# Editing a minibinder against an AraC family regulator

The target was an AraC family transcriptional regulator from Paraburkholderia phenoliruptrix.

Target sequence: MTLHQAFWHGGAPFGCALAQQIFAVPEYHWTLSEVAQAVGTDTGTLQMRLFREAYSFASSLKRCRMLRLFLSALSEDIPPPDLSPSVRNPHRLDSMFKAAFQTRLTIIEQCRLPTLTERSMKRTGNEFQMRNAPDVVSIKSR

Starting binder: MIKITIEKLERALWEETEPSFEYLLEIIDEIEKEYNEDDDDDDDEDRERVKLIKKAFKNFMRQ

The predicted pose of the binder on its target:
């Protein structure tokens, strides 16, 4: 379903459809004017529609991006979005993350649960082997 | 576990917002359960890691 179809003919709130698209491609340069153009309306009308649904464009964008950072920090299988073009300062990403989760991204990254294979590859420079995992010994070390 | 997390997150977030948050909490609870089953007497570090993850997500949901 396109954003245009969700805005004019969708059965679910438009804010939900928009959040799903933002979550899928959080690094895209989402702007209110581009979304308004995509659905065939002006930004004022779009903002009022989101407001009536209890959404805000800025809040939805920030929350989706922060959630993607959180999930990427927990799992090596979830690719991290490159949000650096969306901020001028890496400290801004850290501030936004702390506001959303009340902790630092680096702390959540330390909680990550890597797979045995990914763990071995990341430790190639240290020549470290997984404990109790003999299959890890087959991973080449040069 | 990590594969299941990705598939469950994609499905939940693509379908509905409210099921998405409830589903994420279930995934975090599954991770916590797995670490409790390991039962390492010397190291509560894994339990603290899971507690931090749950607290962070609960803070996110409150907004």
């Amino acid at each position: 379903m396109t954003l245009h179809q969700a805005f004019w003919h969708g059965g679910a709130p438009f804010g939900c459809a928009l959040a799903q698209q933002i979550f899928a491609v959080p690094e895209y340069h989402w702007t209110l004017s581009e979304v308004a153009q995509a659905v065939g309306t002006d930004t004022g009308t779009l903002q009022m529609r989101l407001f009536r649904e209890a959404y805000s464009f800025a809040s939805s964008l920030k929350r989706c991006r922060m959630l993607r950072l959180f999930l990427s920090a927990l799992s090596e299988d979830i690719p991290p979005p490159d949000l650096s073009p969306s901020v001028r300062n890496p400290h801004r990403l850290d501030s936004m993350f702390k506001a959303a989760f009340q902790t630092r991204l680096t702390i959540i990254e330390q909680c990550r649960l890597p797979t045995l294979t990914e763990r071995s590859m990341k430790r190639t420079g240290n020549e470290f082997q997984m404990r109790n995992a003999p299959d890890v010994v087959s991973i080449k070390s040069r | 576990m990590i594969k299941i997390t990705i598939e469950k997150l994609e499905r939940a977030l693509w379908e509905e917002t409210e099921p998405s948050f409830e589903y994420l909490l279930e995934i975090i609870d599954e991770i916590e359960k797995e670490y409790n089953e390991d039962d390492d007497d010397d190291d509560d570090e894994d339990r603290e890691r899971v507690k931090l993850i749950k607290k962070a997500f609960k803070n996110f949901m409150r907004q």

Every structure here, and every gain, loss or tie, was a computational estimate rather than a measurement.

## L13->A and R49->K

We began with two binder edits, L13->A and R49->K. In helix 1, L13 lay against target F23 and L67; in helix 3, R49 met target C111.

With both made, recognition of the target was predicted to improve, and this candidate became the best design so far. A13 kept F23, K49 kept C111, and the binder repositioned. Smaller side chains may have eased the fit, though neither edit could claim the credit.

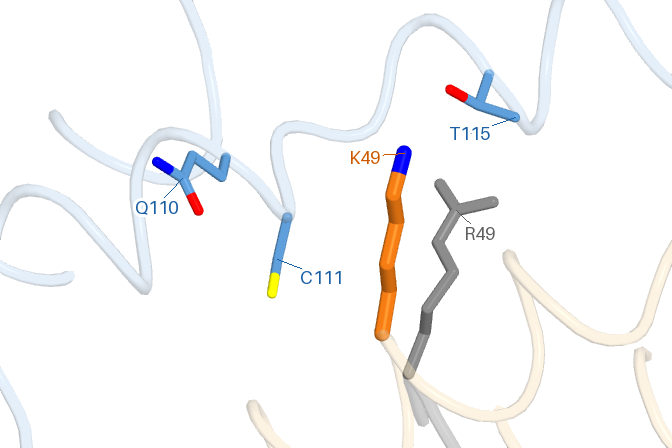
R49->K near target Q110, C111 and T115, with the old binder overlaid on the new pose, the old side chain gray, the new orange and target residues blue. Each close-up shows one of several predicted models, with close polar atoms joined by dashes; the text goes by what most predictions agree on, which may be fewer bonds.

## A13->W, E15->Y and A56->V

Next came A13->W, E15->Y and A56->V. A13 touched target F23, E15 grazed target Q20, and A56, in helix 3, rested on target F101.

Checked in silico, this looked like a downgrade, and we dropped it. W13 kept F23, Y15 found no lasting partner, and V56 added target F70, T103 and I108. But binder N59 lost its hydrogen bond to the target's F101 backbone, so the added bulk perhaps displaced the helix.

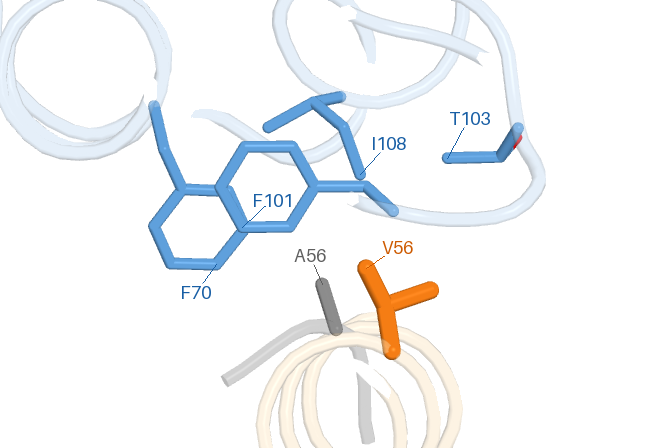
A56->V beside target F70, F101, T103 and I108.

## M1->L and L52->Q

The binder's first residue, M1, brushed target L116, T117 and S120, while L52 in helix 3 leaned on target C111.

After M1->L and L52->Q, the modelled grip was about as tight as that of the best design so far, which stayed. L1 made no stable contact, and Q52 still reached C111, suggesting that this spot tolerated a polar side chain.

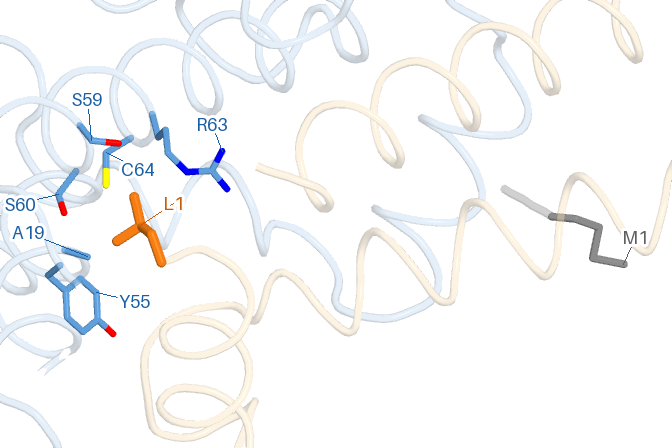
M1->L, old binder overlaid on the new pose, with target A19, Y55, S59, S60, R63 and C64.

## D43->Y and I53->S

Both D43->Y and I53->S fell in helix 3. D43 formed a salt bridge with target R119, and I53 nestled against target L74 and C111.

Relative to the best design so far, the pair made a poorer predicted binder and was discarded. The complex could not be placed reliably, so the new contacts were unknown. Losing either the charge pair or the hydrophobic bulk could have been responsible.

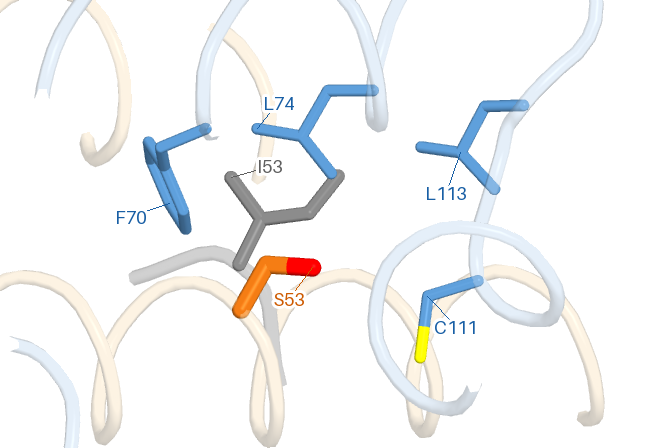
I53->S with target F70, L74, C111 and L113.

## K49->G

K49->G removed the binder side chain that lay along target C111.

Recognition was predicted to deteriorate, so lysine stayed. Glycine hardly reached C111, and the binder moved. Lysine's long hydrocarbon stem probably supplied useful packing, and glycine also tends to destabilize helices.

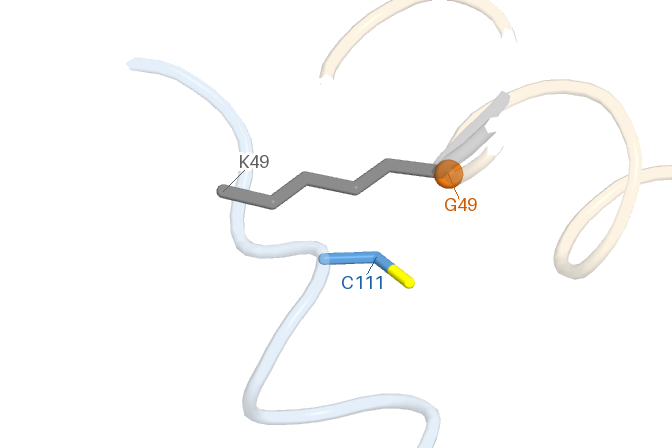
K49->G near target C111, with the old binder overlaid on the new pose.

## K3->N and E10->W

Then came K3->N and E10->W. Near the binder's amino terminus, K3 formed a salt bridge with target D77; in helix 1, E10 touched target I78.

In silico it looked like a wash, and neither edit was kept. N3 only skimmed target S75, L113 and T115, while W10 spread across target R68, I78 and M130. The ring's wider reach may have offset the lost salt bridge.

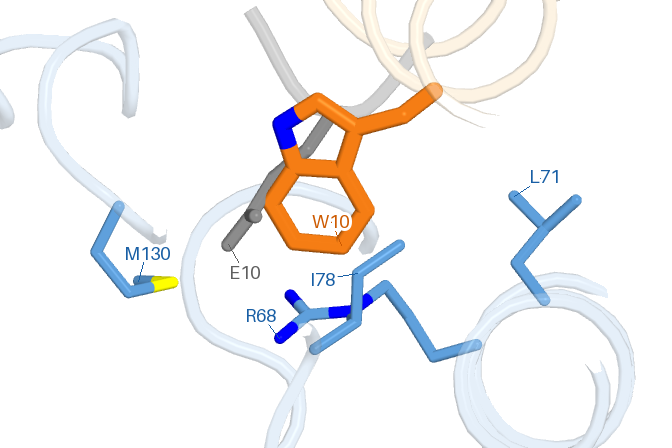
E10->W among target R68, L71, I78 and M130.

## I2->Y

I2->Y replaced a binder loop residue that sat against target L113 and L116.

Afterward, the binder was predicted to hold on about as tightly as the best design so far, and isoleucine stayed. Y2 had no consistent partner, so those leucine contacts seemed dispensable.

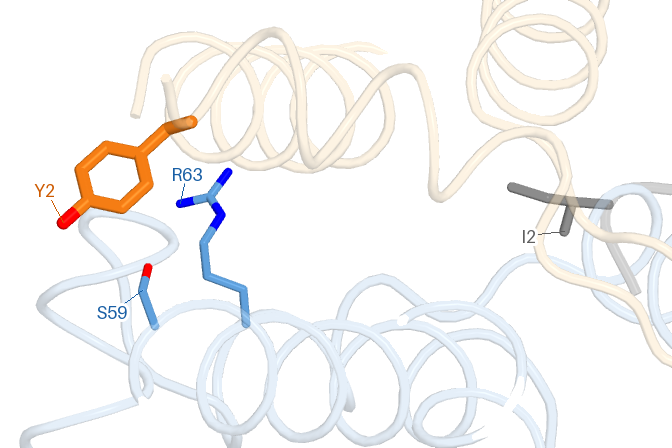
I2->Y, old binder overlaid on the new pose, with target S59 and R63.

## E10->Y, W14->E and E16->D

This candidate combined E10->Y, W14->E and E16->D. E10 touched target I78, and W14, also in helix 1, touched target A24. Both W14 and the loop residue E16 made backbone hydrogen bonds to target Q20.

Together, the edits made a better predicted binder, and all were carried forward. Y10 covered target F23, R68, L71 and I78, E14 met F23, and D16 only grazed Q20. Binder P19 also picked up target Y55. Tyrosine's ring plausibly suited that largely hydrophobic patch, but its contribution was not isolated.

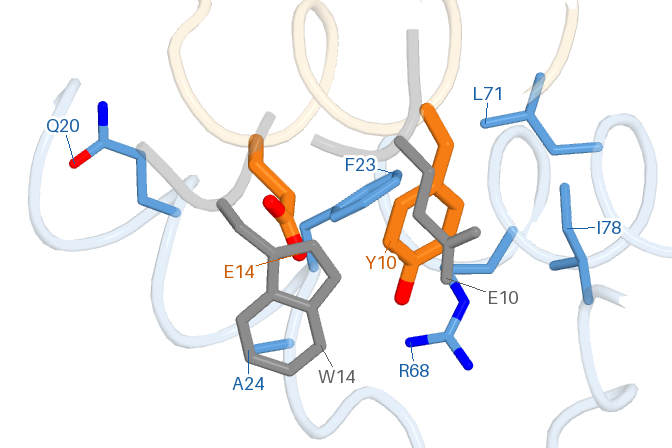
E10->Y and W14->E with target Q20, F23, A24, R68, L71 and I78.

## F21->W and F60->L

Two phenylalanines changed in F21->W and F60->L. F21, in a loop, lay against target R63 and L67. F60, in helix 3, touched those and target F101, with backbone hydrogen bonds to target R63 and A100.

Recognition was expected to continue unaltered, so we kept neither. Both replacements held the same packing partners, though L60 lacked the bond to R63. Binder A56 gained target F70, while P19 lost target Y55. Small gains and losses may have cancelled.

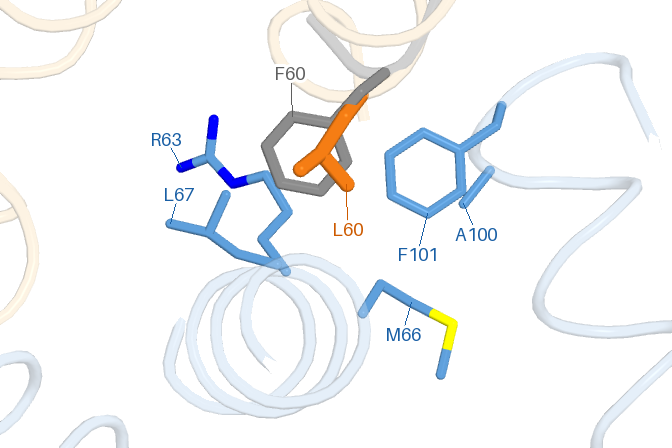
F60->L with target R63, M66, L67, A100 and F101.

## K8->D and E18->D

Next were K8->D and E18->D. K8, in helix 1, had no regular target partner, and the loop residue E18 just brushed target Y55.

In silico this looked like an upgrade, and it became the best design so far. Yet neither aspartate made a lasting contact, binder K3 lost its salt bridge to target D77, and binder E7 came near that same negative charge. The contacts did not explain the gain.

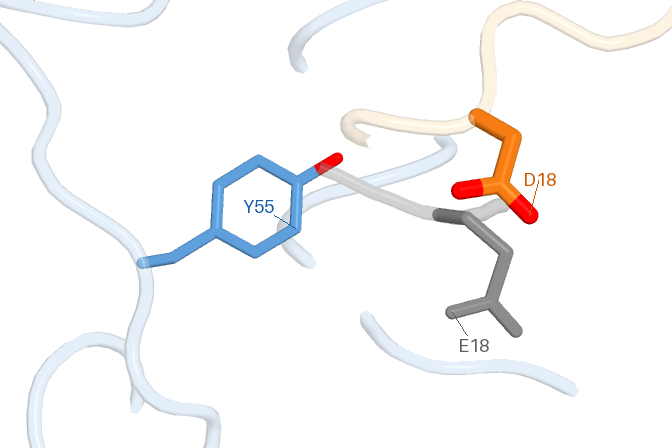
E18->D near target Y55.

## L24->H and D40->R

In helix 2, binder L24 lightly touched target L67; the loop residue D40 lightly touched target R123.

After L24->H and D40->R, the modelled hold was far looser than that of the best design so far, and both were rejected. Neither new residue engaged the target, and the binder shifted. Histidine may have disturbed the binder's core, or arginine been repelled by R123, but such faint contacts settled nothing.

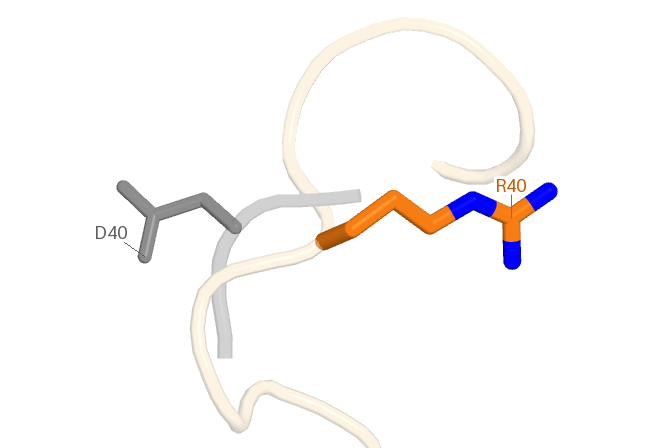
D40->R, old binder overlaid on the new pose, with no target residue near enough to draw.

## E14->Q and Q63->E

E14->Q and Q63->E exchanged acid and amide. Binder E14 touched target F23, and Q63, the binder's last residue, touched target A100.

The result was a predicted equivalent of the best design so far, and was set aside. Both residues kept their partners, as might be expected from their similar shapes. Elsewhere, binder I6 and I31 gained target L116, while binder D38 lost salt bridges to target R119 and R123.

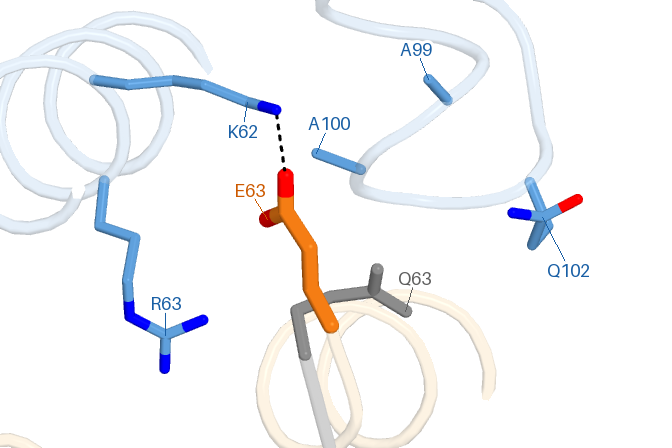
Q63->E with target K62, R63, A99, A100 and Q102.

## I4->L, K49->G and F60->L

Here we had I4->L, K49->G and F60->L. The loop residue I4 had no stable contact, K49 lay along target C111 and L113, and F60 sat against target R63, L67 and F101.

Recognition was predicted to stay about the same, and nothing was carried forward. L4 remained unengaged, G49 scarcely met C111, and L60 kept its packing partners. Since K49->G alone had hurt earlier, another edit may have compensated.

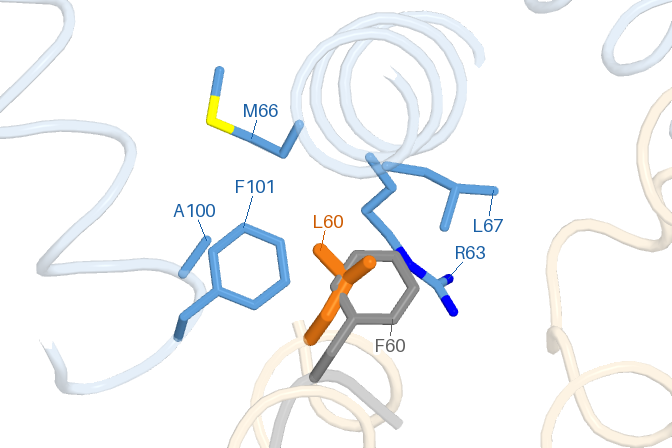
F60->L amid target R63, M66, L67, A100 and F101.

## F60->L

Now F60->L came alone, changing the binder residue set among target R63, L67 and F101.

Checked in silico, it looked like an upgrade, and we kept it. Leucine retained those partners and the backbone bond to target A100, while binder A56 gained target F70 and binder Q63 gained target R63. The smaller hydrophobe probably let helix 3 settle more snugly, a benefit that companion edits may have masked before.

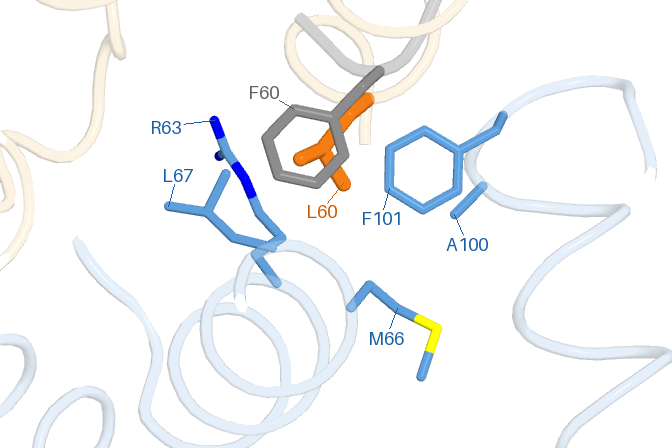
F60->L beside target R63, M66, L67, A100 and F101.

## P19->K and L60->S

P19->K and L60->S followed. The loop residue P19 rested on target C16 and Y55, with a backbone hydrogen bond to target R63; L60 contacted target R63, L67 and F101.

Afterward, the predicted hold was much looser, and both edits were dropped. K19 lost its steady contacts, and S60 kept only F101 and the backbone bond to target A100. Losing proline's rigidity, leucine's hydrophobic surface or both could have done it.

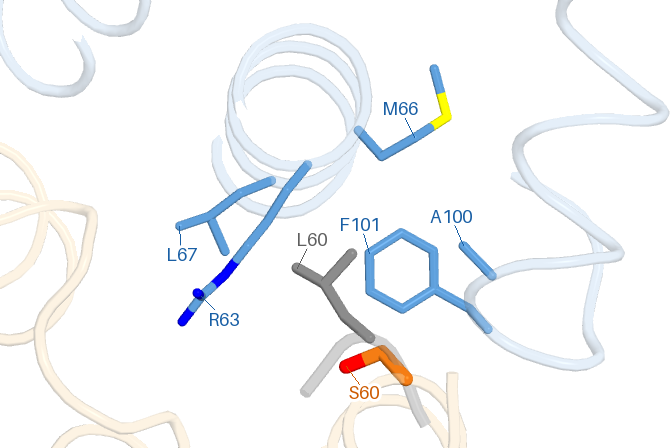
L60->S with target R63, M66, L67, A100 and F101.

## R11->E and F21->W

Binder R11, in helix 1, had no persistent contact, while F21 lay against target R63 and L67.

Relative to the best design so far, R11->E with F21->W gave an equivalent predicted binder and was not adopted. E11 stayed unengaged and W21 kept both partners, although binder T17, P19 and V50 each lost some contact. Position 21 apparently accepted either ring.

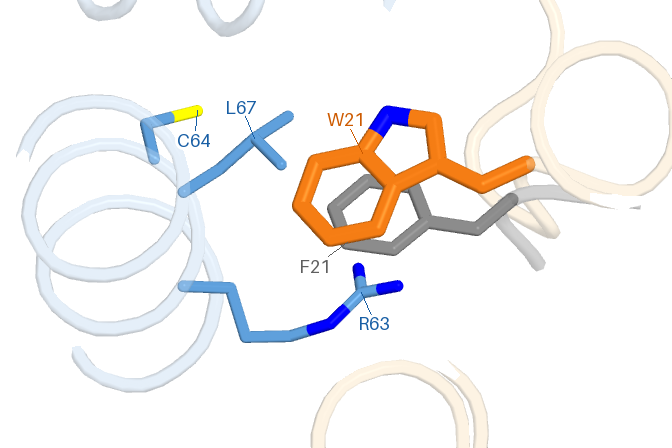
F21->W near target R63, C64 and L67.

## S20->M and D38->E

S20->M and D38->E both altered binder loops. S20 grazed target R63, and D38 grazed target R119.

With these made, recognition was predicted to deteriorate sharply, and we kept neither. M20 reached target F23, and E38 formed a salt bridge with R119. However, the binder moved, its I6 leaving target L74 and its Y10 leaving target R68. The new contacts may have come at the expense of helix 1's seating.

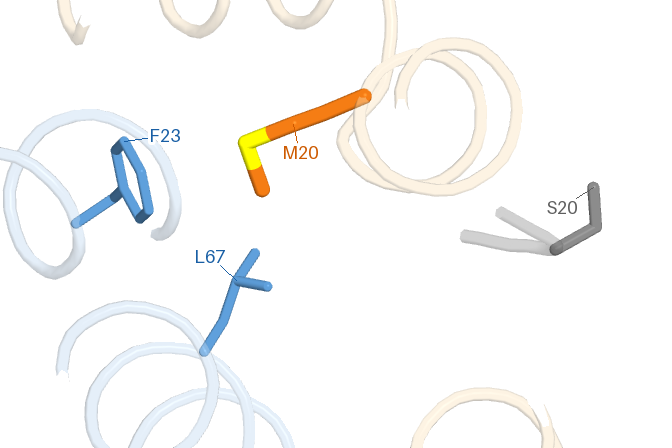
S20->M near target F23 and L67, with the old binder overlaid on the new pose.

## E7->N, Y10->V and L60->A

This candidate carried E7->N, Y10->V and L60->A. E7 sat near the like-charged target D77, Y10 covered target F23, R68, L71 and I78, and L60 contacted target R63, L67 and F101.

In silico it looked like a large downgrade and was discarded. N7 removed the charge conflict, but V10 lost F23 and R68, and A60 lost R63 and L67. Shrinking both side chains likely outweighed any electrostatic relief.

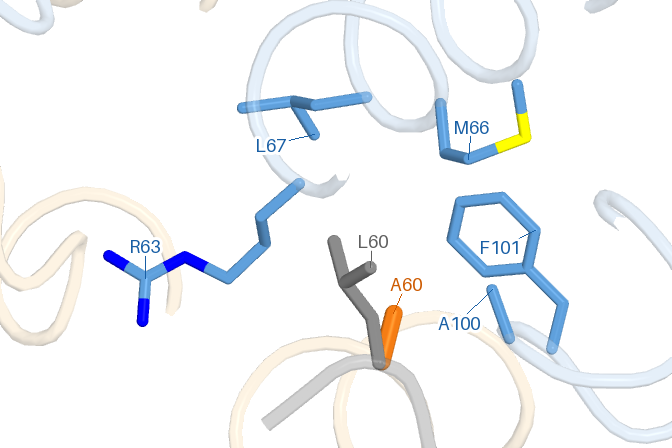
L60->A with target R63, M66, L67, A100 and F101.

## I6->A and T17->G

In helix 1, binder I6 leaned on target L74; the loop residue T17 lay against target A19 and Q20.

After I6->A and T17->G, the modelled grip was looser than that of the best design so far, which stood. A6 gave up L74 and made a backbone hydrogen bond with target L116, while G17 only skimmed its neighbours. Binder V50 and I53 also lost target L113. Reduced packing was a plausible cause, though the edits could not be separated.

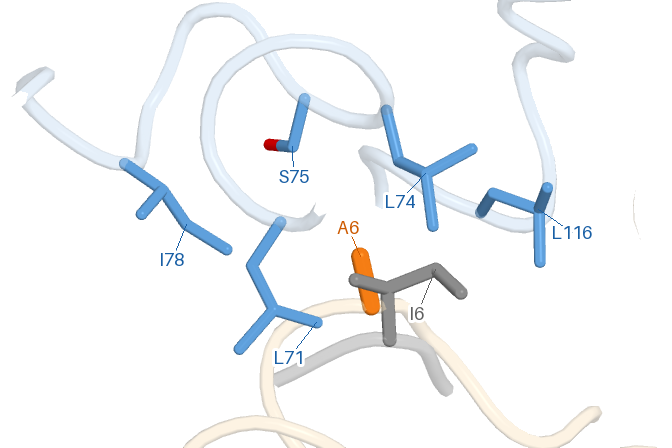
I6->A with target L71, L74, S75, I78 and L116.

## What the target wanted

The overall best design carried K8->D, E10->Y, L13->A, W14->E, E16->D, E18->D, R49->K and F60->L. It was predicted to bind far better than the start, with a confidently modelled interface.

Final binder: MIKITIEDLYRAAEEDTDPSFEYLLEIIDEIEKEYNEDDDDDDDEDREKVKLIKKAFKNLMRQ

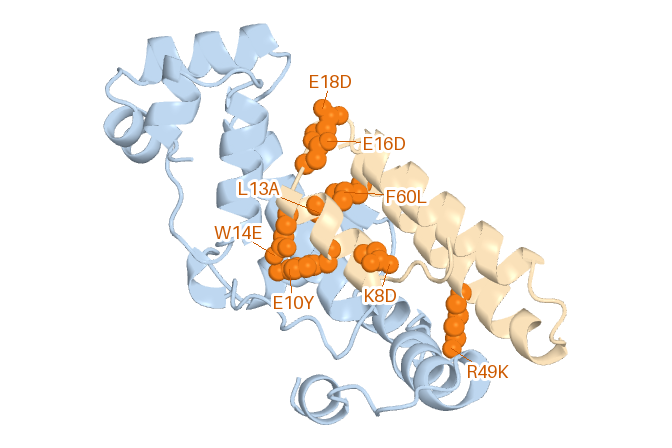
The whole final complex, target pale blue and binder pale orange, with side chains that differ from the start as orange spheres.

The predictions favored hydrophobic coverage from two binder helices. In helix 1, I6 and L9 met target L74 and L71, Y10 spanned target F23, R68, L71 and I78, and a small A13 sat by F23. In helix 3, I53, A56 and F57 gathered around target F70, while N59 hydrogen-bonded to the target's F101 backbone. The following loop of helix 1 contributed T17, P19 and an aromatic ring at 21, along the target stretch from C16 to Q20 and at target R63 and L67.

Single edits gave the firmest advice: leucine over phenylalanine at binder position 60, and lysine over glycine at 49, beside target C111 and L113. Combined edits argued, less certainly, against shrinking positions 6, 10, 17, 53 or 60 from their final size, enlarging 13, 20 or 56, replacing P19, or pairing histidine at 24 with arginine at 40. Above all, the predictions favored preserving the fit of both helices, since a new contact or salt bridge did not by itself make a better design.